User: The target is a YceD family protein from Thiobacillus: MSAFPRLAREFTQGALFCRVAGQTDQRGGLSLLLAIHGEVELTCQRCLGGMRHTVQIERTLHLARNETELERLDALPDGDAILAGEKLNLVDLVEDEVLLSLPLAAMHAEGECPA

The starting minibinder is: DLKEIEEKLEKALQEAADDLDDDDGDIEVDVYVDDDDDDYESISVDVYANNPSAEPFLEILLQFLQLLLEFLLSSNKKPISFELDFYIEIDL

Co-folded model of the target and the binder:
């Protein structure tokens, strides 16, 4: 799977559904809802066998057009605000969120490694 | 304006799908546009791809987001919503 190379390095197999939903208000503010869910297989660092991991991510990102709007959006309680660039790389966004959701060291629970 | 962006996206996705041979595997594209509501407009794009040929669809999605950002930065009169759904299959 070449479209998401960083995920391909981390998972041995799996499937993820991704939803990127956005909306504007009348002032031109844009908010994005990123929802990612599915199941993937990680490598246990103890036994080197496969371990199933459930991905369930929901993030709200607020996009600001300028510094004044960024300050206003940062005051909102339901998400992070970032300064909008000229381009939004969807692949990088999805990979970053999935990778950040992974455990630092993937291992079965104590005594759960298959024999 | 918004209608033009929607038409460009639908055309680009259909052209990319037409450029792919039937033997490229599982690539499925649905574009749904709802613009008959006076309060807001919505765009929904579903892309399903589990083969190496998915890269053109991702580039189209990135171009769509760029056009949307440019439209939003130029100011609009009513709320707009959009939704992009796609499926990632990982197999090593």
């Amino acid at each position: 799977m070449s479209a998401f190379p960083r995920l391909a390095r981390e998972f041995t197999q799996g499937a993820l559904f991704c939803r990127v939903a956005g909306q504007t208000d009348q002032r031109g503010g844009l908010s994005l809802l990123l929802a990612i869910h599915g199941e993937v297989e990680l490598t246990c660092q103890r036994c080197l066998g496969g371990m199933r991991h459930t991905v369930q991510i929901e993030r709200t990102l607020h996009l600001a057009r300028n510094e004044t709007e960024l300050e206003r959006l940062d005051a909102l309680p339901d998400g992070d605000a970032i300064l909008a660039g000229e381009k939004l790389n969807l692949v990088d966004l999805v990979e970053d969120e999935v990778l950040l959701s992974l455990p630092l060291a993937a291992m079965h629970a104590e005594g759960e490694c298959p024999a | 304006d918004l209608k033009e962006i929607e038409e460009k996206l639908e055309k680009a996705l259909q052209e990319a799908a037409d450029d792919l041979d039937d033997d490229d595997g599982d690539i499925e594209v649905d574009v749904y546009v709802d613009d008959d509501d006076d309060d807001y407009e919505s765009i929904s794009v579903d892309v399903y791809a589990n083969n190496p040929s998915a890269e053109p669809f991702l580039e189209i999605l990135l171009q769509f987001l760029q056009l949307l950002l440019e439209f939003l930065l130029s100011s609009n009169k009513k709320p707009i919503s959009f939704e992009l759904d796609f499926y990632i299959e990982i197999d090593l």

All structures and effects on binding here are a prediction model's presumably reasonable guesses, not measurements.

What do D85E and E89M, in the binder's third strand, do?

Model: The starting design has no reliable placement on the target, so neither residue has contacts to describe. The pair is predicted to be neutral. The binder remains unplaced, and the start stays as the template, the best design so far, on which new mutations are made.

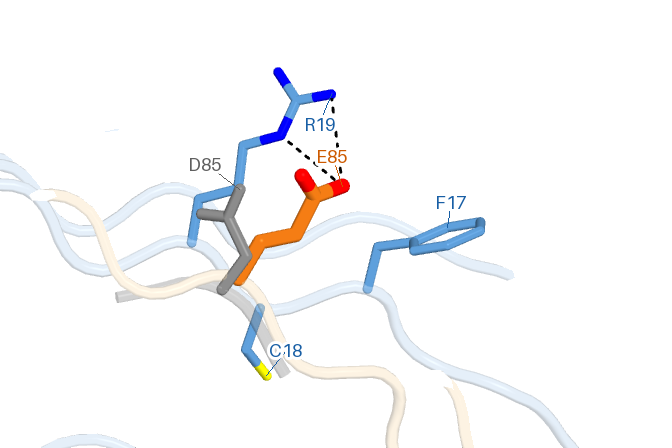
D85E near target F17, C18 and R19, with the old side chain gray, the new one orange and target residues blue. Dashes in these pictures mark polar contacts in a single prediction; the description keeps to bonds found in a majority of the models.

User: What about F82L and F86E, in the same strand?

Model: They are expected to hurt. With neither version docked convincingly, contacts cannot explain why.

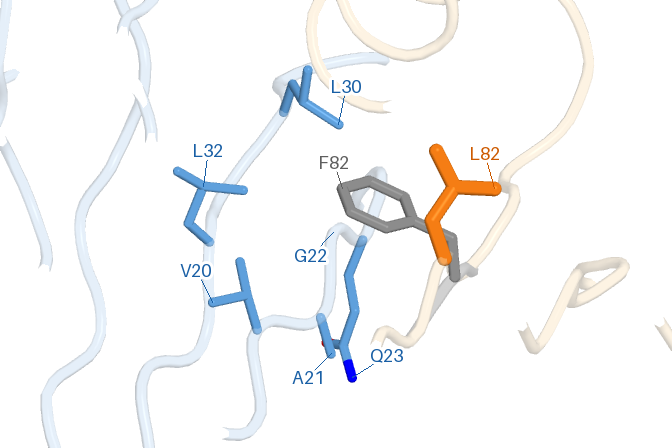
F82L near target V20, G22 and L32.

User: And shortening two of that strand's isoleucines, with I88V and I90A?

Model: This is predicted to be harmless, but no gain. There is still no dependable interface to interpret.

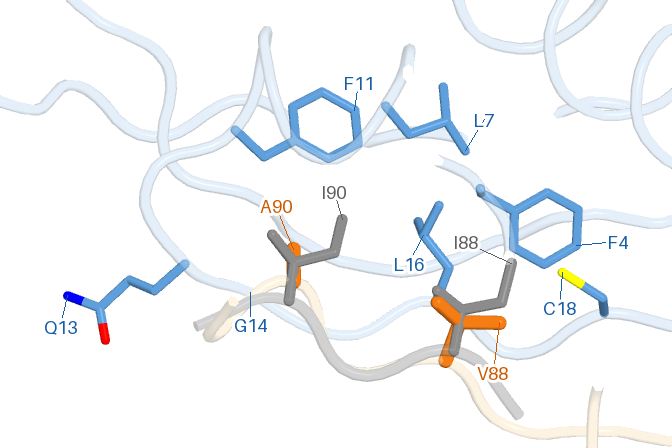
I88V and I90A near target F4, F11 and L16.

User: What if L58K in helix 2 accompanies F82W and F86Q?

Model: The predicted effect is negative. The binder again lacks a clear position, though both designs that replace F82 and F86 may be giving up useful hydrophobic packing.

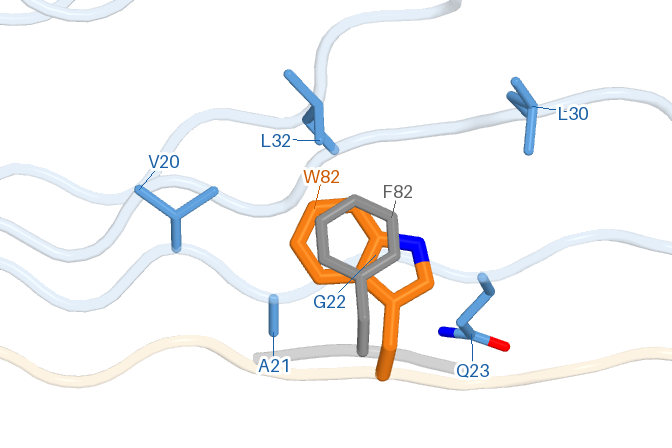
F82W near target V20, G22 and L32.

User: How do I80T and E83T fare in strand 3?

Model: They are predicted to be helpful, and this design becomes the template. The binder now docks, with strand 3 pairing alongside a target strand. T80 hydrogen-bonds through its backbone to target T24, and T83 rests against target R19. Threonine suits extended strands and may encourage this pairing, but neither mutation can be credited alone.

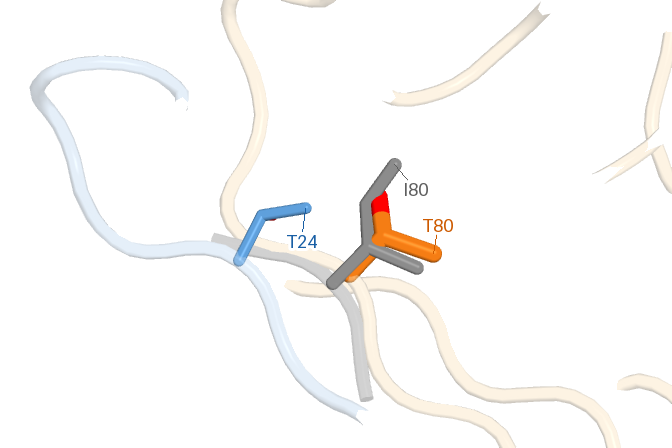
I80T beside target T24.

User: In helix 2, E55 touches target S2 and Q66 grazes target L88. In strand 3, I88 meets target F4 and C18. What about E55I, Q66L and I88V?

Model: Little change is predicted, so the template stays. I55 reaches target F4 and V91, L66 meets target L63, and V88 keeps its backbone bond to target L16 but loses C18. The binder shifts, gaining contacts with target A3 and L90 while losing others with L30, L32 and R65, which may cancel out.

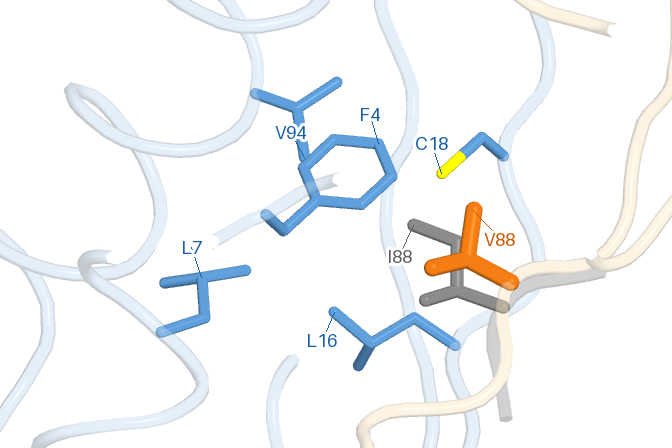
I88V near target F4, L16 and C18.

User: Helix residues L65 and L72 lie against target L90 and T24, respectively. What do L65S and L72D do?

Model: They are computed to be neutral and are not kept. S65 hydrogen-bonds to the backbone of target L88, and D72 forms a salt bridge with target R65. Binder L73, however, loses target L30 and R65, so the new polar bonds may only repay what is lost.

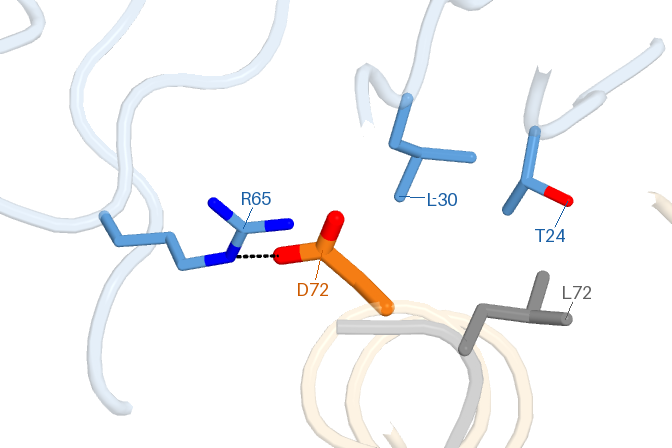
L72D near target T24, L30 and R65.

User: What about L72M, F86Y and I90M? L72 touches target T24, F86 sits against target F4 and C18, and I90 against target F11 and Q13.

Model: The combination is predicted to be harmful, and the docking becomes uncertain. Tyrosine's hydroxyl may suit the nonpolar patch poorly, or the flexible methionines may fit less snugly.

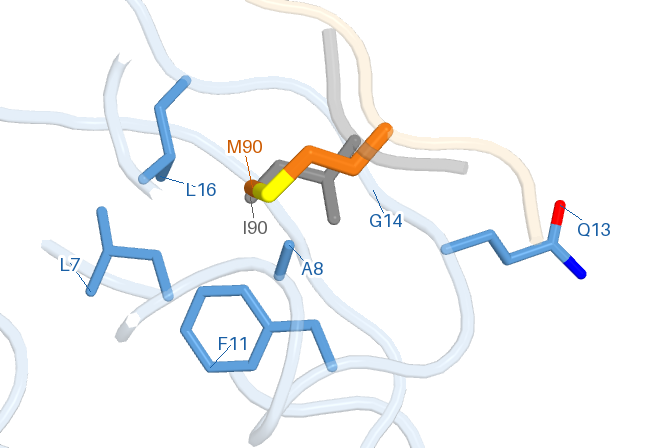
I90M near target F11, Q13 and G14.

User: P79 touches target Q26, F82 lies on target G22 and L32, and I88 on target F4 and C18. What happens with P79S, F82N and I88V?

Model: These are expected to hurt badly, leaving no reliable binding mode. I88V also appears in neutral designs, so suspicion falls more on losing the ring of F82 or the rigidity of P79.

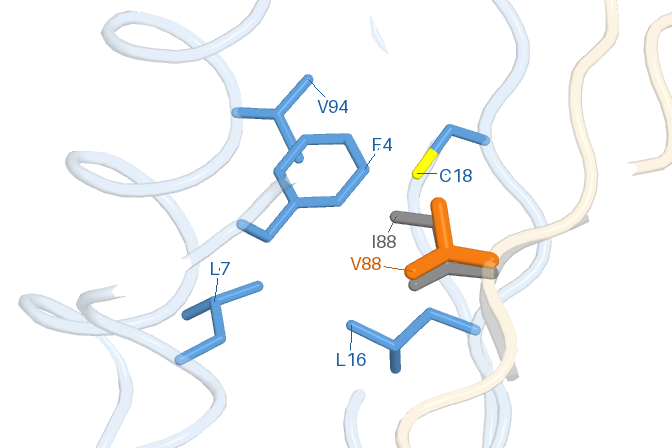
I88V among target F4, L7, L16 and V94.

User: L84 pairs with the backbone of target V20, D85 forms a salt bridge with target R19, and D91 brushes target T12. How about L84M, D85M and D91F?

Model: The set is computed to be unfavorable. No clear placement survives, so the cause is uncertain, though methionine cannot supply that salt bridge.

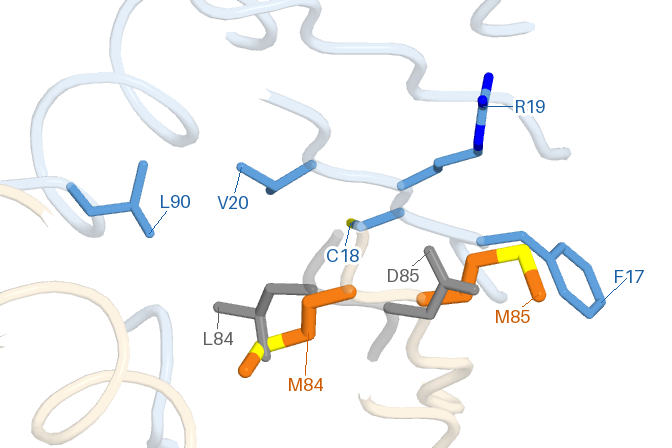
D85M and L84M near target F17, R19 and V20.

User: And E55D with F86G, where E55 touches target S2 and F86 meets target F4 and C18?

Model: The predicted effect is strongly negative, and the binder loses its defined position. Glycine is the likelier cause, since it removes a large hydrophobic side chain and loosens the pairing strand, but E55D may contribute.

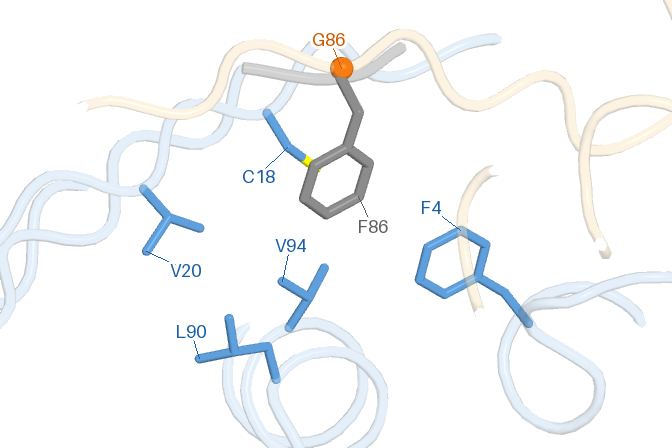
F86G near target F4, C18 and L90.

User: What do D85N and D91N do, given the aspartates' salt bridge to target R19 and faint contact with target T12?

Model: They are predicted to be harmless, without displacing the template. N85 hydrogen-bonds to target R19, and N91 only skims target T12 and Q13. A neutral polar partner therefore seems sufficient for that arginine.

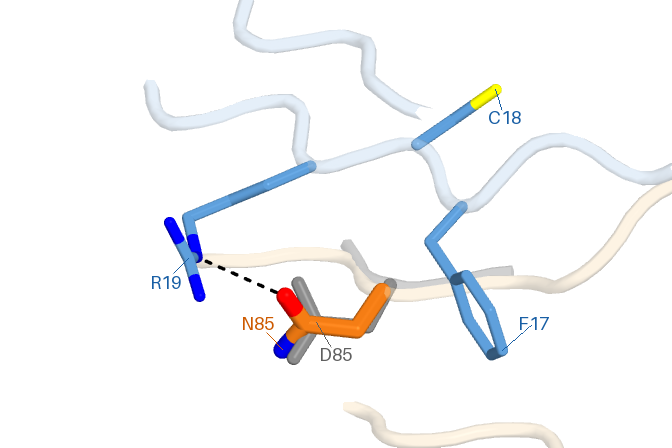
D85N beside target F17, C18 and R19.

User: L62 nestles against target L90 and V91, L72 touches target T24, and L84 pairs with target V20. What about L62I, L72S and L84K?

Model: This design is computed to be highly unfavorable, with no trustworthy docking. Strand side chains alternate faces, so K84 probably puts a charge on the same hydrophobic face as binder F82 and F86. Isoleucine and serine also favor helices less than leucine does.

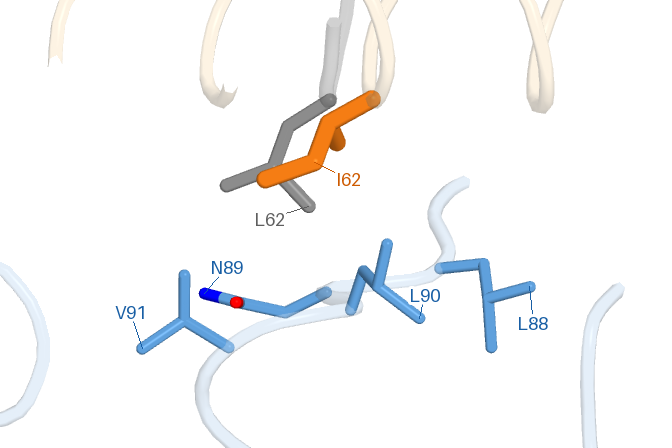
L62I near target L88, L90 and V91.

User: Loop residue P52 has no consistent contact, S81 touches target Q23, and F82 meets target G22 and L32. How do P52N, S81G and F82M fare?

Model: Together they are expected to hurt. The interface is no longer well defined, perhaps because glycine makes the strand too flexible or methionine replaces the flat ring poorly.

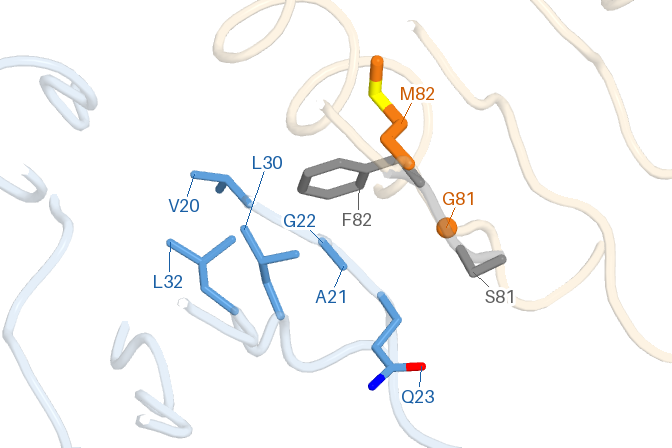
F82M and S81G near target G22, Q23 and L32.

User: What about L62Q and P79R? L62 contacts target L90 and V91, and P79 contacts target Q26.

Model: The predicted effect is strongly positive, making this the new template. Q62 hydrogen-bonds to the backbone of target L88 and L90, while R79 only grazes target T24. Binder L58, L61 and L72 gain contacts with target A3, L90 and G22, respectively, although binder L73 loses target L30 and binder F86 loses target F4. Glutamine's amide plausibly anchors the helix by satisfying exposed backbone groups, which leucine's side chain cannot do. Removing the proline may also matter.

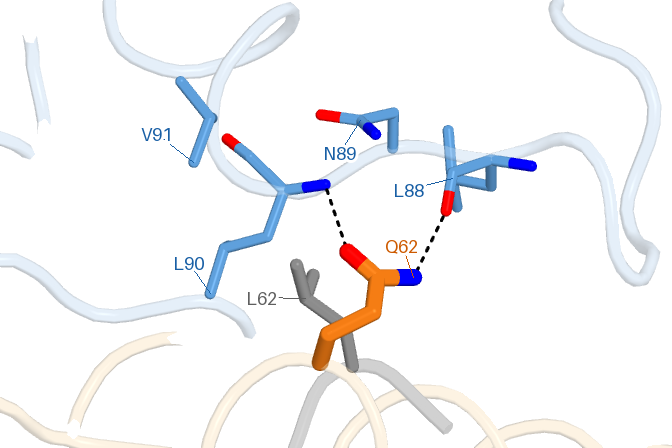
L62Q beside target L88, N89, L90 and V91.

User: T80 bonds through its backbone to target T24, D85 meets target F17 and R19, and the terminal L92 pairs with and leans on target T12. What do T80V, D85N and L92N do?

Model: They are expected to help and are carried forward. V80 retains the bonds to target T24, suggesting that threonine's hydroxyl is dispensable. N85 trades the salt bridge for a hydrogen bond to target R19. N92 keeps its pairing with target T12 and adds hydrogen bonds to the backbone of target A8 and F11. That may fasten the binder's end, though its contribution is not isolated.

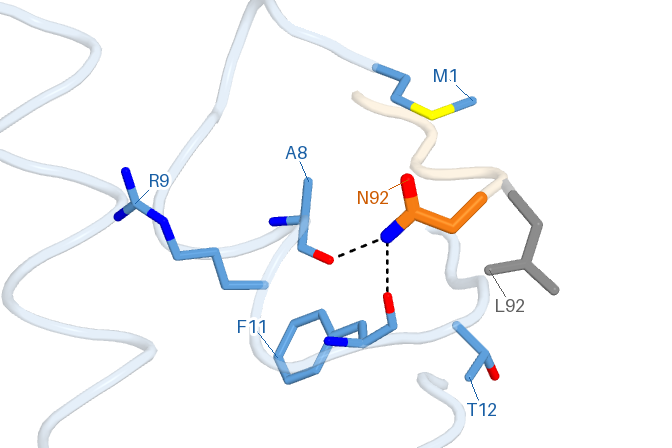
L92N near target A8, F11 and T12.

User: Which design is best overall, and what does this target want?

Model: That last design is best, with predicted binding far better than the start. It carries L62Q, P79R, I80V, E83T, D85N and L92N: DLKEIEEKLEKALQEAADDLDDDDGDIEVDVYVDDDDDDYESISVDVYANNPSAEPFLEILQQFLQLLLEFLLSSNKKRVSFTLNFYIEIDN

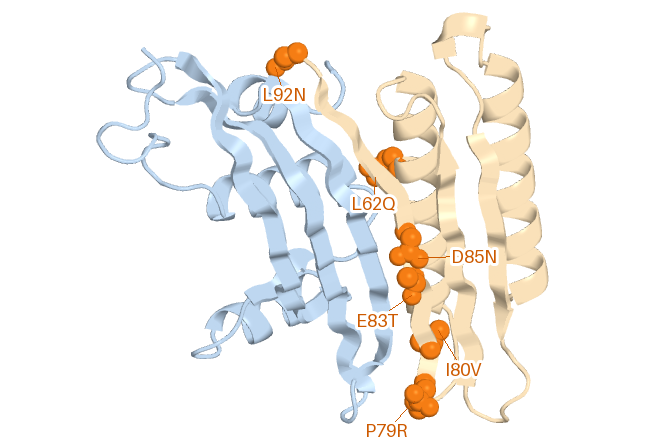
The final complex, with the target pale blue, the binder pale orange and side chains that differ from the start as orange spheres.

The predictions favor a binder that extends the target's sheet. Binder positions 80, 82, 84, 86, 88, 90 and 92 pair through their backbones with target T24, G22, V20, C18, L16, G14 and T12. Hydrophobic side chains appear to suit the middle: F82 against target V20 to G22, F86 against target C18 and L90, I88 against target F4 and L16, and I90 against target L7 and F11. Strand-friendly threonine or valine fits position 80, T83 and a polar residue at 85 suit target R19, and N92 reaches nearby target backbone.

On helix 2, the predictions favor leucines at 61, 65 and 69 covering target L88 and L90, with glutamines at 62 and 66 bonding to the adjacent target backbone. They disfavor designs with glycine in the pairing strand, a charge at 84, or replacements for F82 or F86, although each of those warnings rests on mutations made in combination.